Researcher: The target is the 50S ribosomal protein L7ae-like protein from Eubacteriales, or possibly one domain of it: MEQRLRHPTDRVVGVKQVLRAVRDGKATRVFLCKDADEFLYRQVESLCQEKRVPLQIMDSMKELGKLCLVGVDTAAAALLK

The starting nanobody, numbered sequentially along its chain, is: DVQLVESGGGSVQAGGSLRLSCAASGRISSFDNLAWFRQAPGKEREFVVAIFLEIGNTSYADSVKGRFTISVDNAKDTVYLQMNSLKPEDTAVYYCAALNIPGGDSSYEIYWGLGTQVTVSS

Backbone model:
């Protein structure tokens, strides 16, 4: 599951991209960091609940950024179908 | 930069309704997200509702689902909060907030309004 985050063609990175993917039915799993700003966190959490997309809570934005092999802190990422 | 000014607060008996308005000094459509938060005396500020404007998706706190509705009027650069079936527990200062994420999740801007008092009596 998390190993696919390394591959840009298998995933999207960032709250905006995650919300788009979940809306469009393209996301199979979402990773969401508990240290994200509440405004960002609540938007992702609520849409995943509504669309019934599995949500996995991550410890930190720094860790998720590393898993996705991006050079920035990342609040959310999604695996694609 | 952008200023957000809330209005429509006041006192109402339990079971009543109020409609809050938040007028923006700039184009409300230029933000990524709009939200309402609230803060009761002696408590931390809590999330009430947000809307992601590009998608139109709304996210409500469980405590207000089915009772509160957010809406946006782009022509008036105003966001609204319709509050129905009000309870004493809804008593708080309500804040409008706007969010931009121009660079990514760690590069965001939040603008807060000054707040409007809502008091719900038994």
């Amino acid at each position: 599951m998390e190993q696919r985050l390394r591959h840009p063609t298998d995933r999207v990175v960032g709250v905006k991209q995650v919300l788009r993917a979940v809306r469009d039915g393209k996301a199979t799993r979402v990773f969401l960091c508990k240290d994200a700003d509440e405004f960002l966190y609540r938007q992702v959490e609520s849409l995943c609940q509504e669309k019934r997309v599995p949500l996995q809570i991550m410890d930190s934005m720094k860790e998720l950024g590393k898993l996705c092999l991006v050079g920035v802190d990342t609040a959310a990422a999604a695996l694609l179908k | 930069d952008v200023q957000l000014v809330e209005s429509g607060g006041g006192s109402v008996q339990a079971g009543g309704s109020l409609r809050l308005s938040c007028a923006a000094s700039g184009r409300i459509s230029s933000f990524d997200n709009l939200a309402w938060f609230r803060q009761a005396p002696g408590k931390e500020r809590e999330f009430v509702v947000a809307i992601f404007l590009e998608i139109g998706n709304t996210s409500y706190a469980d405590s207000v689902k089915g009772r509160f509705t957010i809406s946006v009027d782009n022509a008036k650069d105003t966001v609204y909060l319709q509050m129905n079936s009000l309870k004493p527990e809804d008593t708080a200062v309500y804040y409008c907030a706007a969010l931009n994420i121009p660079g990514g999740d760690s590069s965001y801007e939040i603008y807060w309004g000054l707040g409007t008092q809502v008091t719900v009596s038994s």

Modeller: Every structure and outcome here is predicted, and none is measured.

Researcher: I only have budget for changes that improve binding. Does I51T qualify?

Modeller: It doesn't; predicted binding is about flat. In the binder's CDR2, isoleucine and threonine alike just graze target Q43, so the contact hardly changes. The starting design remains the parent.

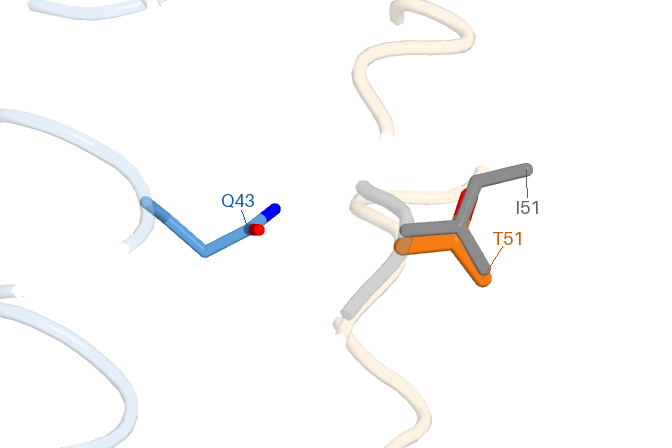
I51T near target Q43, with the old side chain gray, the new one orange and target residues blue, as in all close-ups. The close-ups each come from a single predicted structure, whose polar contacts are dashed; the description keeps to bonds found in a majority of the models.

Researcher: Does Y108K make a better or a worse binder?

Modeller: A better one, as modelled. The CDR3 tyrosine rests against target D37. Lysine keeps that contact and adds a salt bridge, so complementary charge probably helps. Binder A50 and N57 also gain hydrogen bonds to target Q43. This candidate becomes the parent.

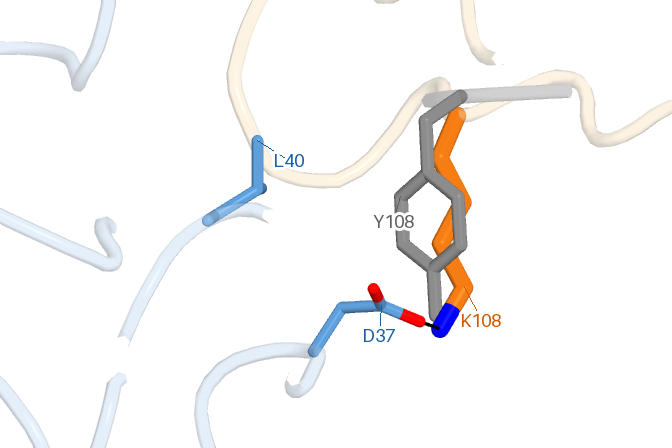
Y108K with target D37 and L40.

Researcher: Does S107G give the target a stronger partner than the parent?

Modeller: No, a far weaker one is predicted. This CDR3 serine has no lasting hold on the target, yet glycine leaves the binding arrangement uncertain. Contacts don't explain that; glycine may loosen the loop.

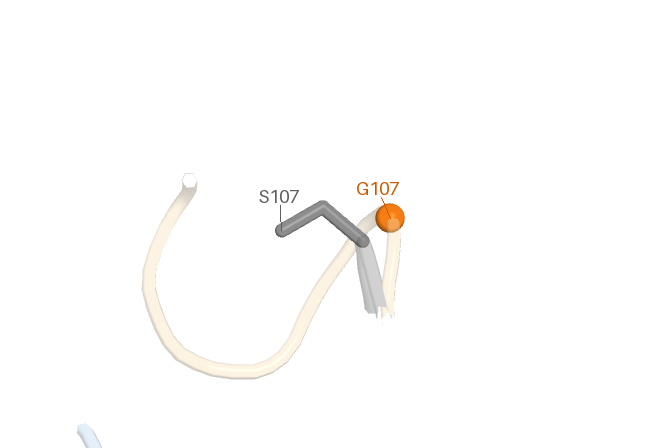
S107G, with no target residue close enough to draw.

Researcher: Does A50L reduce binding?

Modeller: Yes, sharply, in the prediction. This CDR2 alanine hydrogen-bonds to target Q43 through its backbone, and the leucine candidate has no reliable placement. A residue lying that close may have little room for a larger side chain.

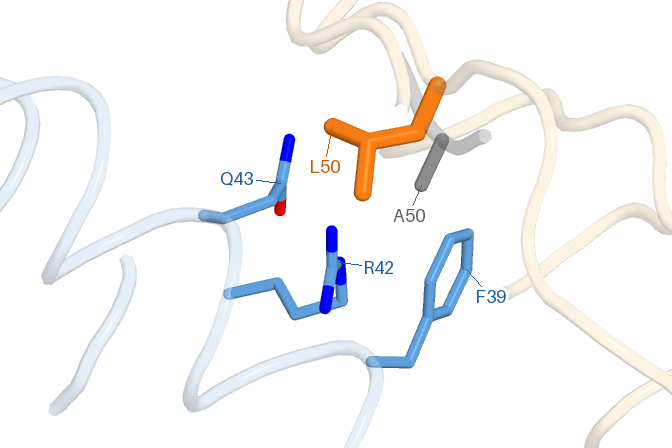
A50L with target F39, R42 and Q43.

Researcher: Real talk, is D105S bad news?

Modeller: Yes, predicted binding suffers badly. The CDR3 aspartate sits against target G14, V15 and A75 and hydrogen-bonds to the backbone of V15, A75 and A76. With serine, the complex cannot be modelled confidently. Carboxylates suit clusters of backbone NH groups, and a short, neutral serine probably cannot substitute.

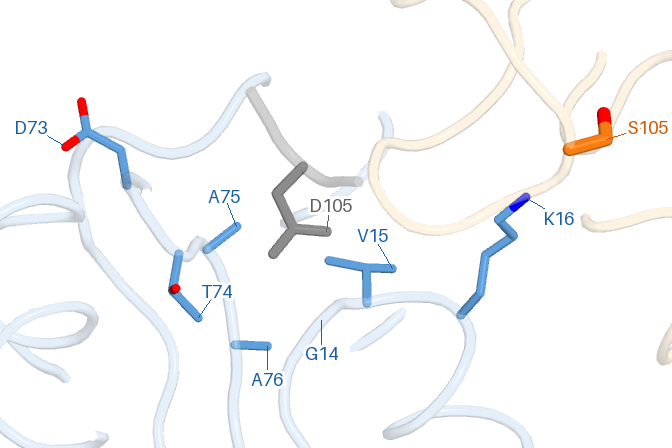
D105S laid onto the parent's pose, with target G14, V15, K16 and D73 through A76.

Researcher: Does F52R qualify as an improvement?

Modeller: It doesn't; computed binding falls steeply. The CDR2 phenylalanine lies against target K16, L19 and Q43, while arginine yields no dependable arrangement. It probably sacrifices nonpolar packing and brings positive charge near K16.

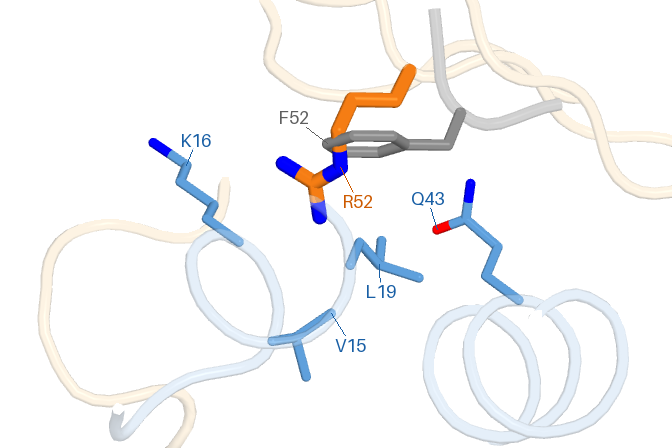
F52R with target V15, K16, L19 and Q43.

Researcher: Is the binder better or worse with I51W?

Modeller: Worse, by prediction. Tryptophan loses isoleucine's light touch on target Q43. Binder A50 and N57 lose hydrogen bonds to Q43, and E54 stops packing against target R20, although binder L99 gains target L40. The bulky ring may distort CDR2.

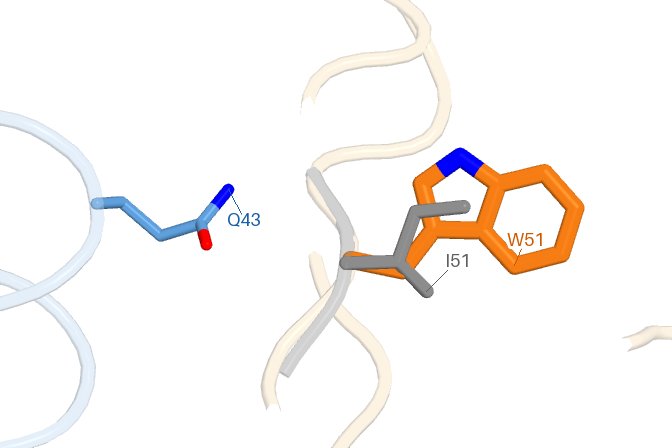
I51W with target Q43.

Researcher: Would S59Y make a stronger partner?

Modeller: No, it is expected to be much weaker. The CDR2 serine nestles against target R42 and hydrogen-bonds to its backbone. Tyrosine leaves the binder's placement in doubt, perhaps because the ring cannot fit.

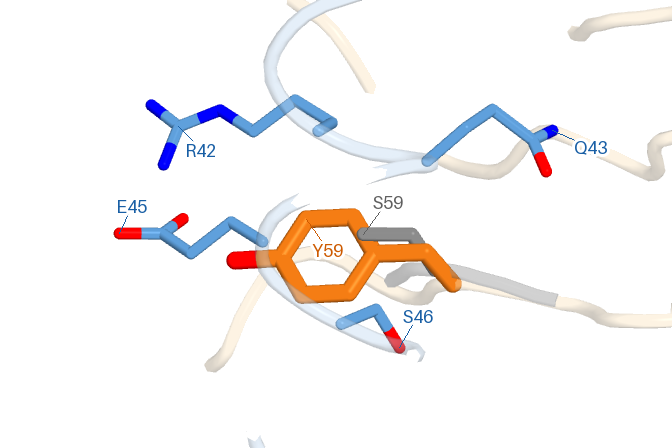
S59Y with target R42, Q43, E45 and S46.

Researcher: Does S59N reduce binding?

Modeller: Yes, modelled binding drops. Asparagine keeps serine's contacts with target R42 and also reaches S46. However, binder F47 loses target E38, and binder K108 loses its salt bridge to D37. Even modest extra bulk may shift the binder.

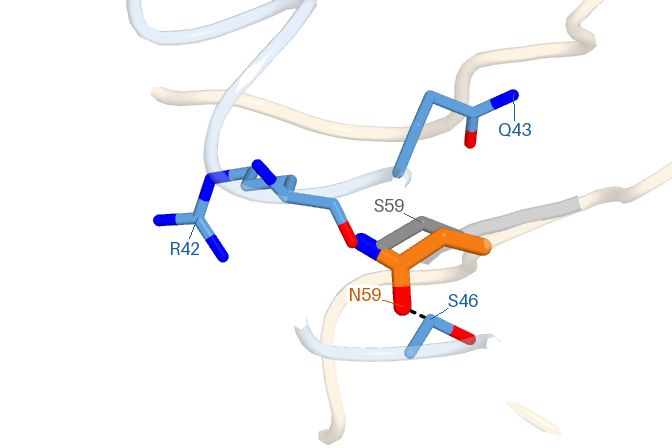
S59N with target R42, Q43 and S46.

Researcher: Is N33F bad news for binding?

Modeller: No, good news: predicted binding rises greatly. In CDR1, asparagine touches only target F39, whereas phenylalanine spans F39, L40 and Q43. The ring probably covers this largely nonpolar patch better than an amide can. Target F39 gains binder F47 while losing A35 and F37. Binder S59 moves its hydrogen bond from target R42 to Q43, and binder N57 adds a backbone bond to Q43. This is the new parent.

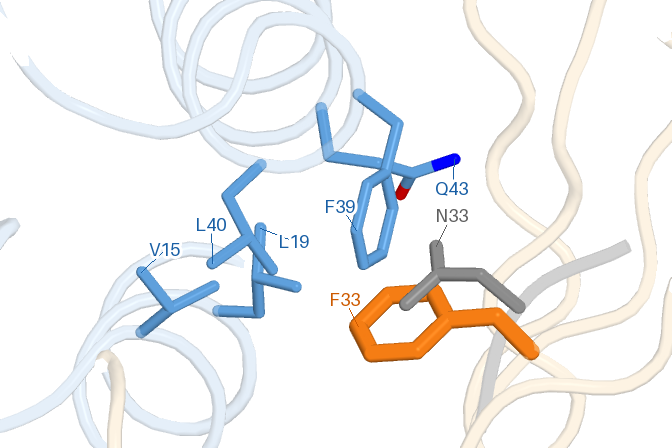
N33F with target V15, L19, F39, L40 and Q43.

Researcher: On this parent, does S107G earn a place in my budget?

Modeller: It doesn't; computed binding goes down. Neither serine nor glycine holds a steady target contact. Binder F33 gains target L19, but binder D62 loses a salt bridge to target R42, and binder K65 also moves away from that arginine. The cost looks indirect, again perhaps through loop flexibility.

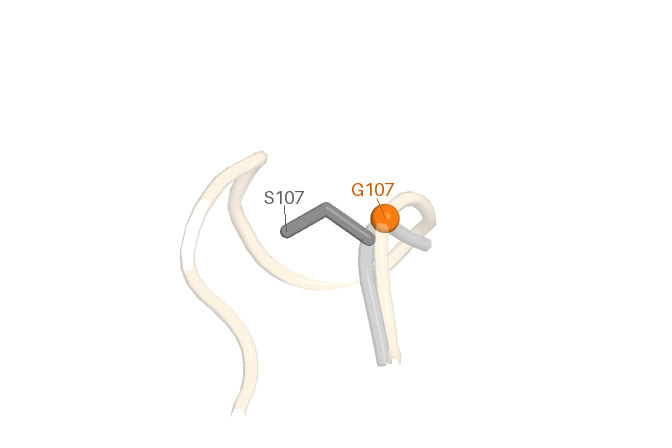
S107G on the parent carrying F33, with no target residue close enough to draw.

Researcher: Does D105K leave us with a better or a worse binder?

Modeller: A far worse one, as predicted. Aspartate's bonds to the target backbone at V15, A75 and A76 disappear, and lysine finds no stable contact. Its positive tip cannot accept hydrogen bonds, which likely explains the loss. New contacts from binder F33 to target L19, and binder I101 to target K16 and L40, don't compensate.

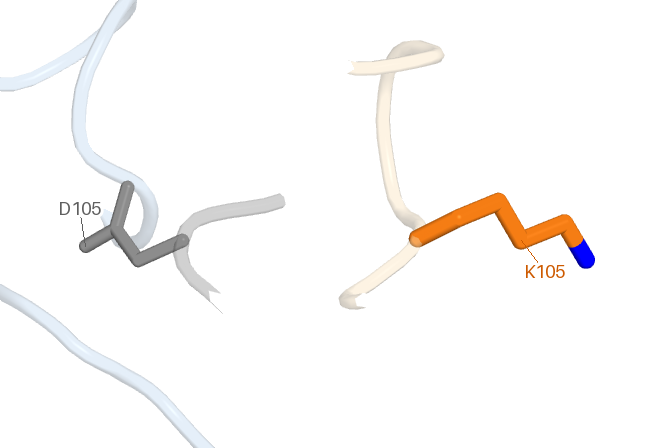
D105K with the old binder laid onto the new pose and no target residue close enough to draw.

Researcher: Does the target get a stronger partner from I51G?

Modeller: No, the modelled partner is far weaker. Glycine brushes target Q43 just as isoleucine does, so that contact explains little. Binder D62 loses its salt bridge to target R42, and binder K108 leaves target F39. Removing the side chain may deprive CDR2 of internal support.

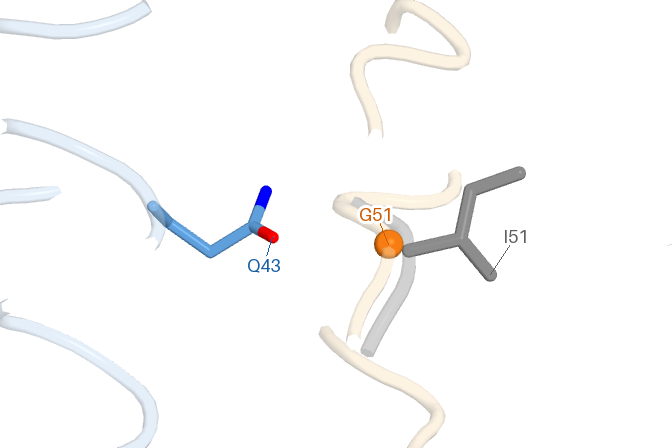
I51G with target Q43.

Researcher: Does L99I reduce binding?

Modeller: No, it increases predicted binding. Both side chains at this CDR3 position lie against target F39, so the contacts offer no clear reason. Isoleucine's branching may improve the fit. Binder K65 moves away from the like-charged target R42, but that also happens in candidates that fare worse. We carry this one forward as the parent.

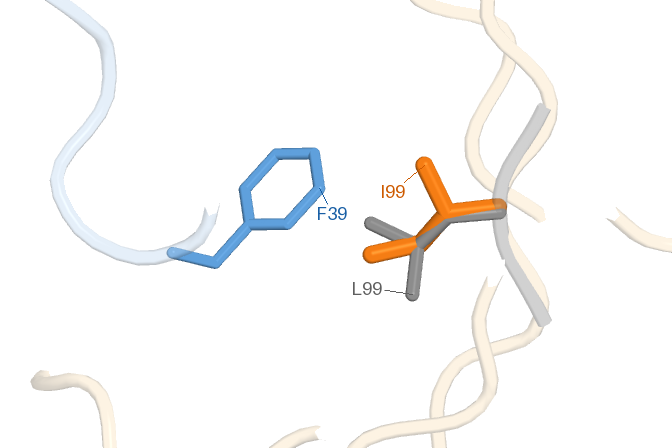
L99I with target F39.

Researcher: Is I51V bad news?

Modeller: No, neutral news: expected binding is about the same. Valine keeps isoleucine's glancing contact with target Q43 and probably retains enough bulk to support CDR2. The parent stays.

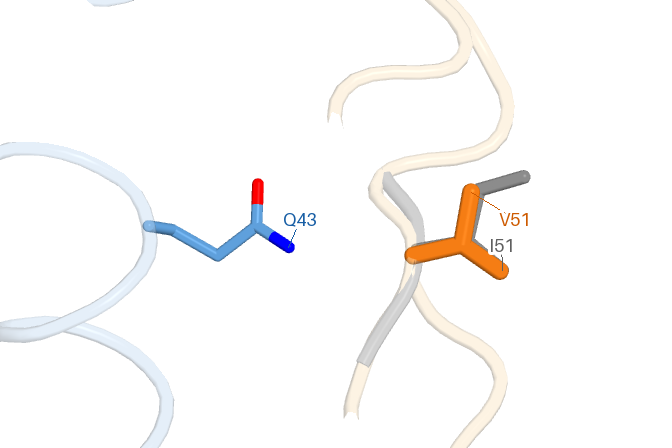
I51V with target Q43.

Researcher: Does D105Y qualify for the budget?

Modeller: It doesn't; predicted binding declines. Tyrosine leans on target V13 and V72 and gives up aspartate's backbone bonds to V15, A75 and A76. That packing may explain why it costs less than serine or lysine did, though their parents differ.

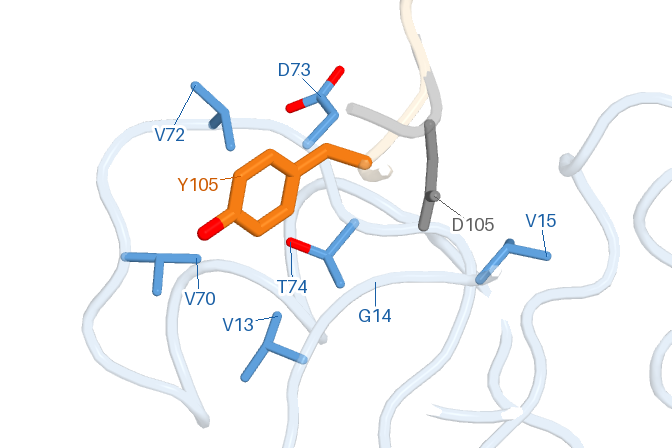
D105Y with target V13, G14, V15, V70, V72, D73 and T74.

Researcher: Is the binder better or worse for I51L?

Modeller: Neither; it stays comparable in the prediction. Leucine skims target Q43 as isoleucine does. Across these candidates, moderate size seems to matter more here than exact shape. The parent is unchanged.

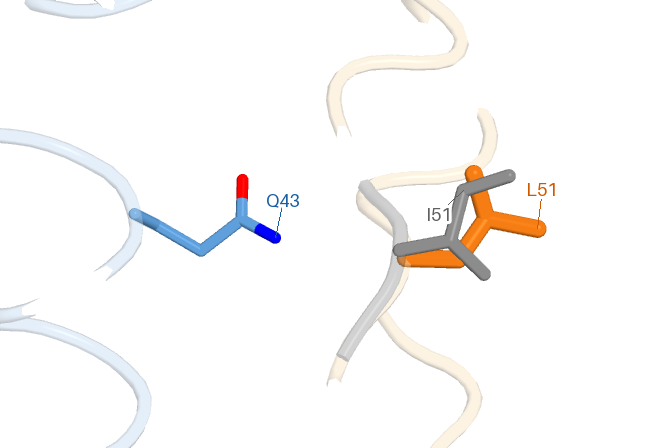
I51L with target Q43.

Researcher: Which design comes out best overall?

Modeller: The one carrying Y108K, N33F and L99I, which has a confidently modelled interface and is predicted to bind far better than the start: DVQLVESGGGSVQAGGSLRLSCAASGRISSFDFLAWFRQAPGKEREFVVAIFLEIGNTSYADSVKGRFTISVDNAKDTVYLQMNSLKPEDTAVYYCAAINIPGGDSSKEIYWGLGTQVTVSS

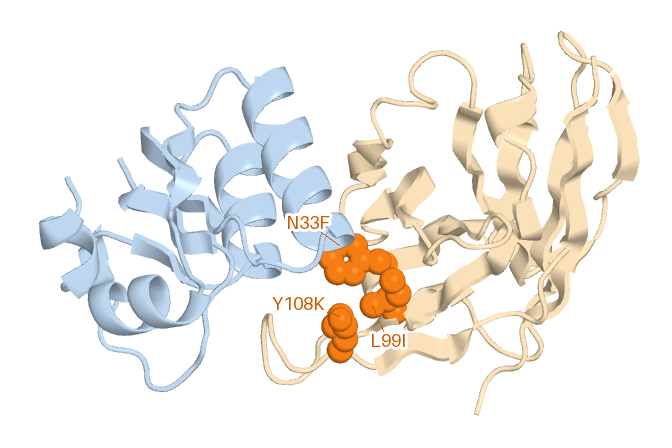
The final complex, with the target pale blue, the binder pale orange and the changed side chains as orange spheres.

Researcher: What does this target want from a binder?

Modeller: The predictions favor nonpolar cover around target F39, with phenylalanine at binder position 33, which brings the largest gain, and isoleucine at 99. They also favor phenylalanine at 52 against target K16 and L19, aspartate at 105 for the target backbone at V15, A75 and A76, and lysine at 108 opposite target D37.

Binder D32, E54 and D62 form salt bridges with target K16, R20 and R42 respectively, and binder N57 hydrogen-bonds to Q43, though no candidate tests those residues directly.

On the binder, the predictions favor keeping A50 and S59 small and position 51 medium-sized. They argue against glycine or tryptophan at 51, glycine at 107, arginine at 52, and replacing D105 with serine, lysine or tyrosine.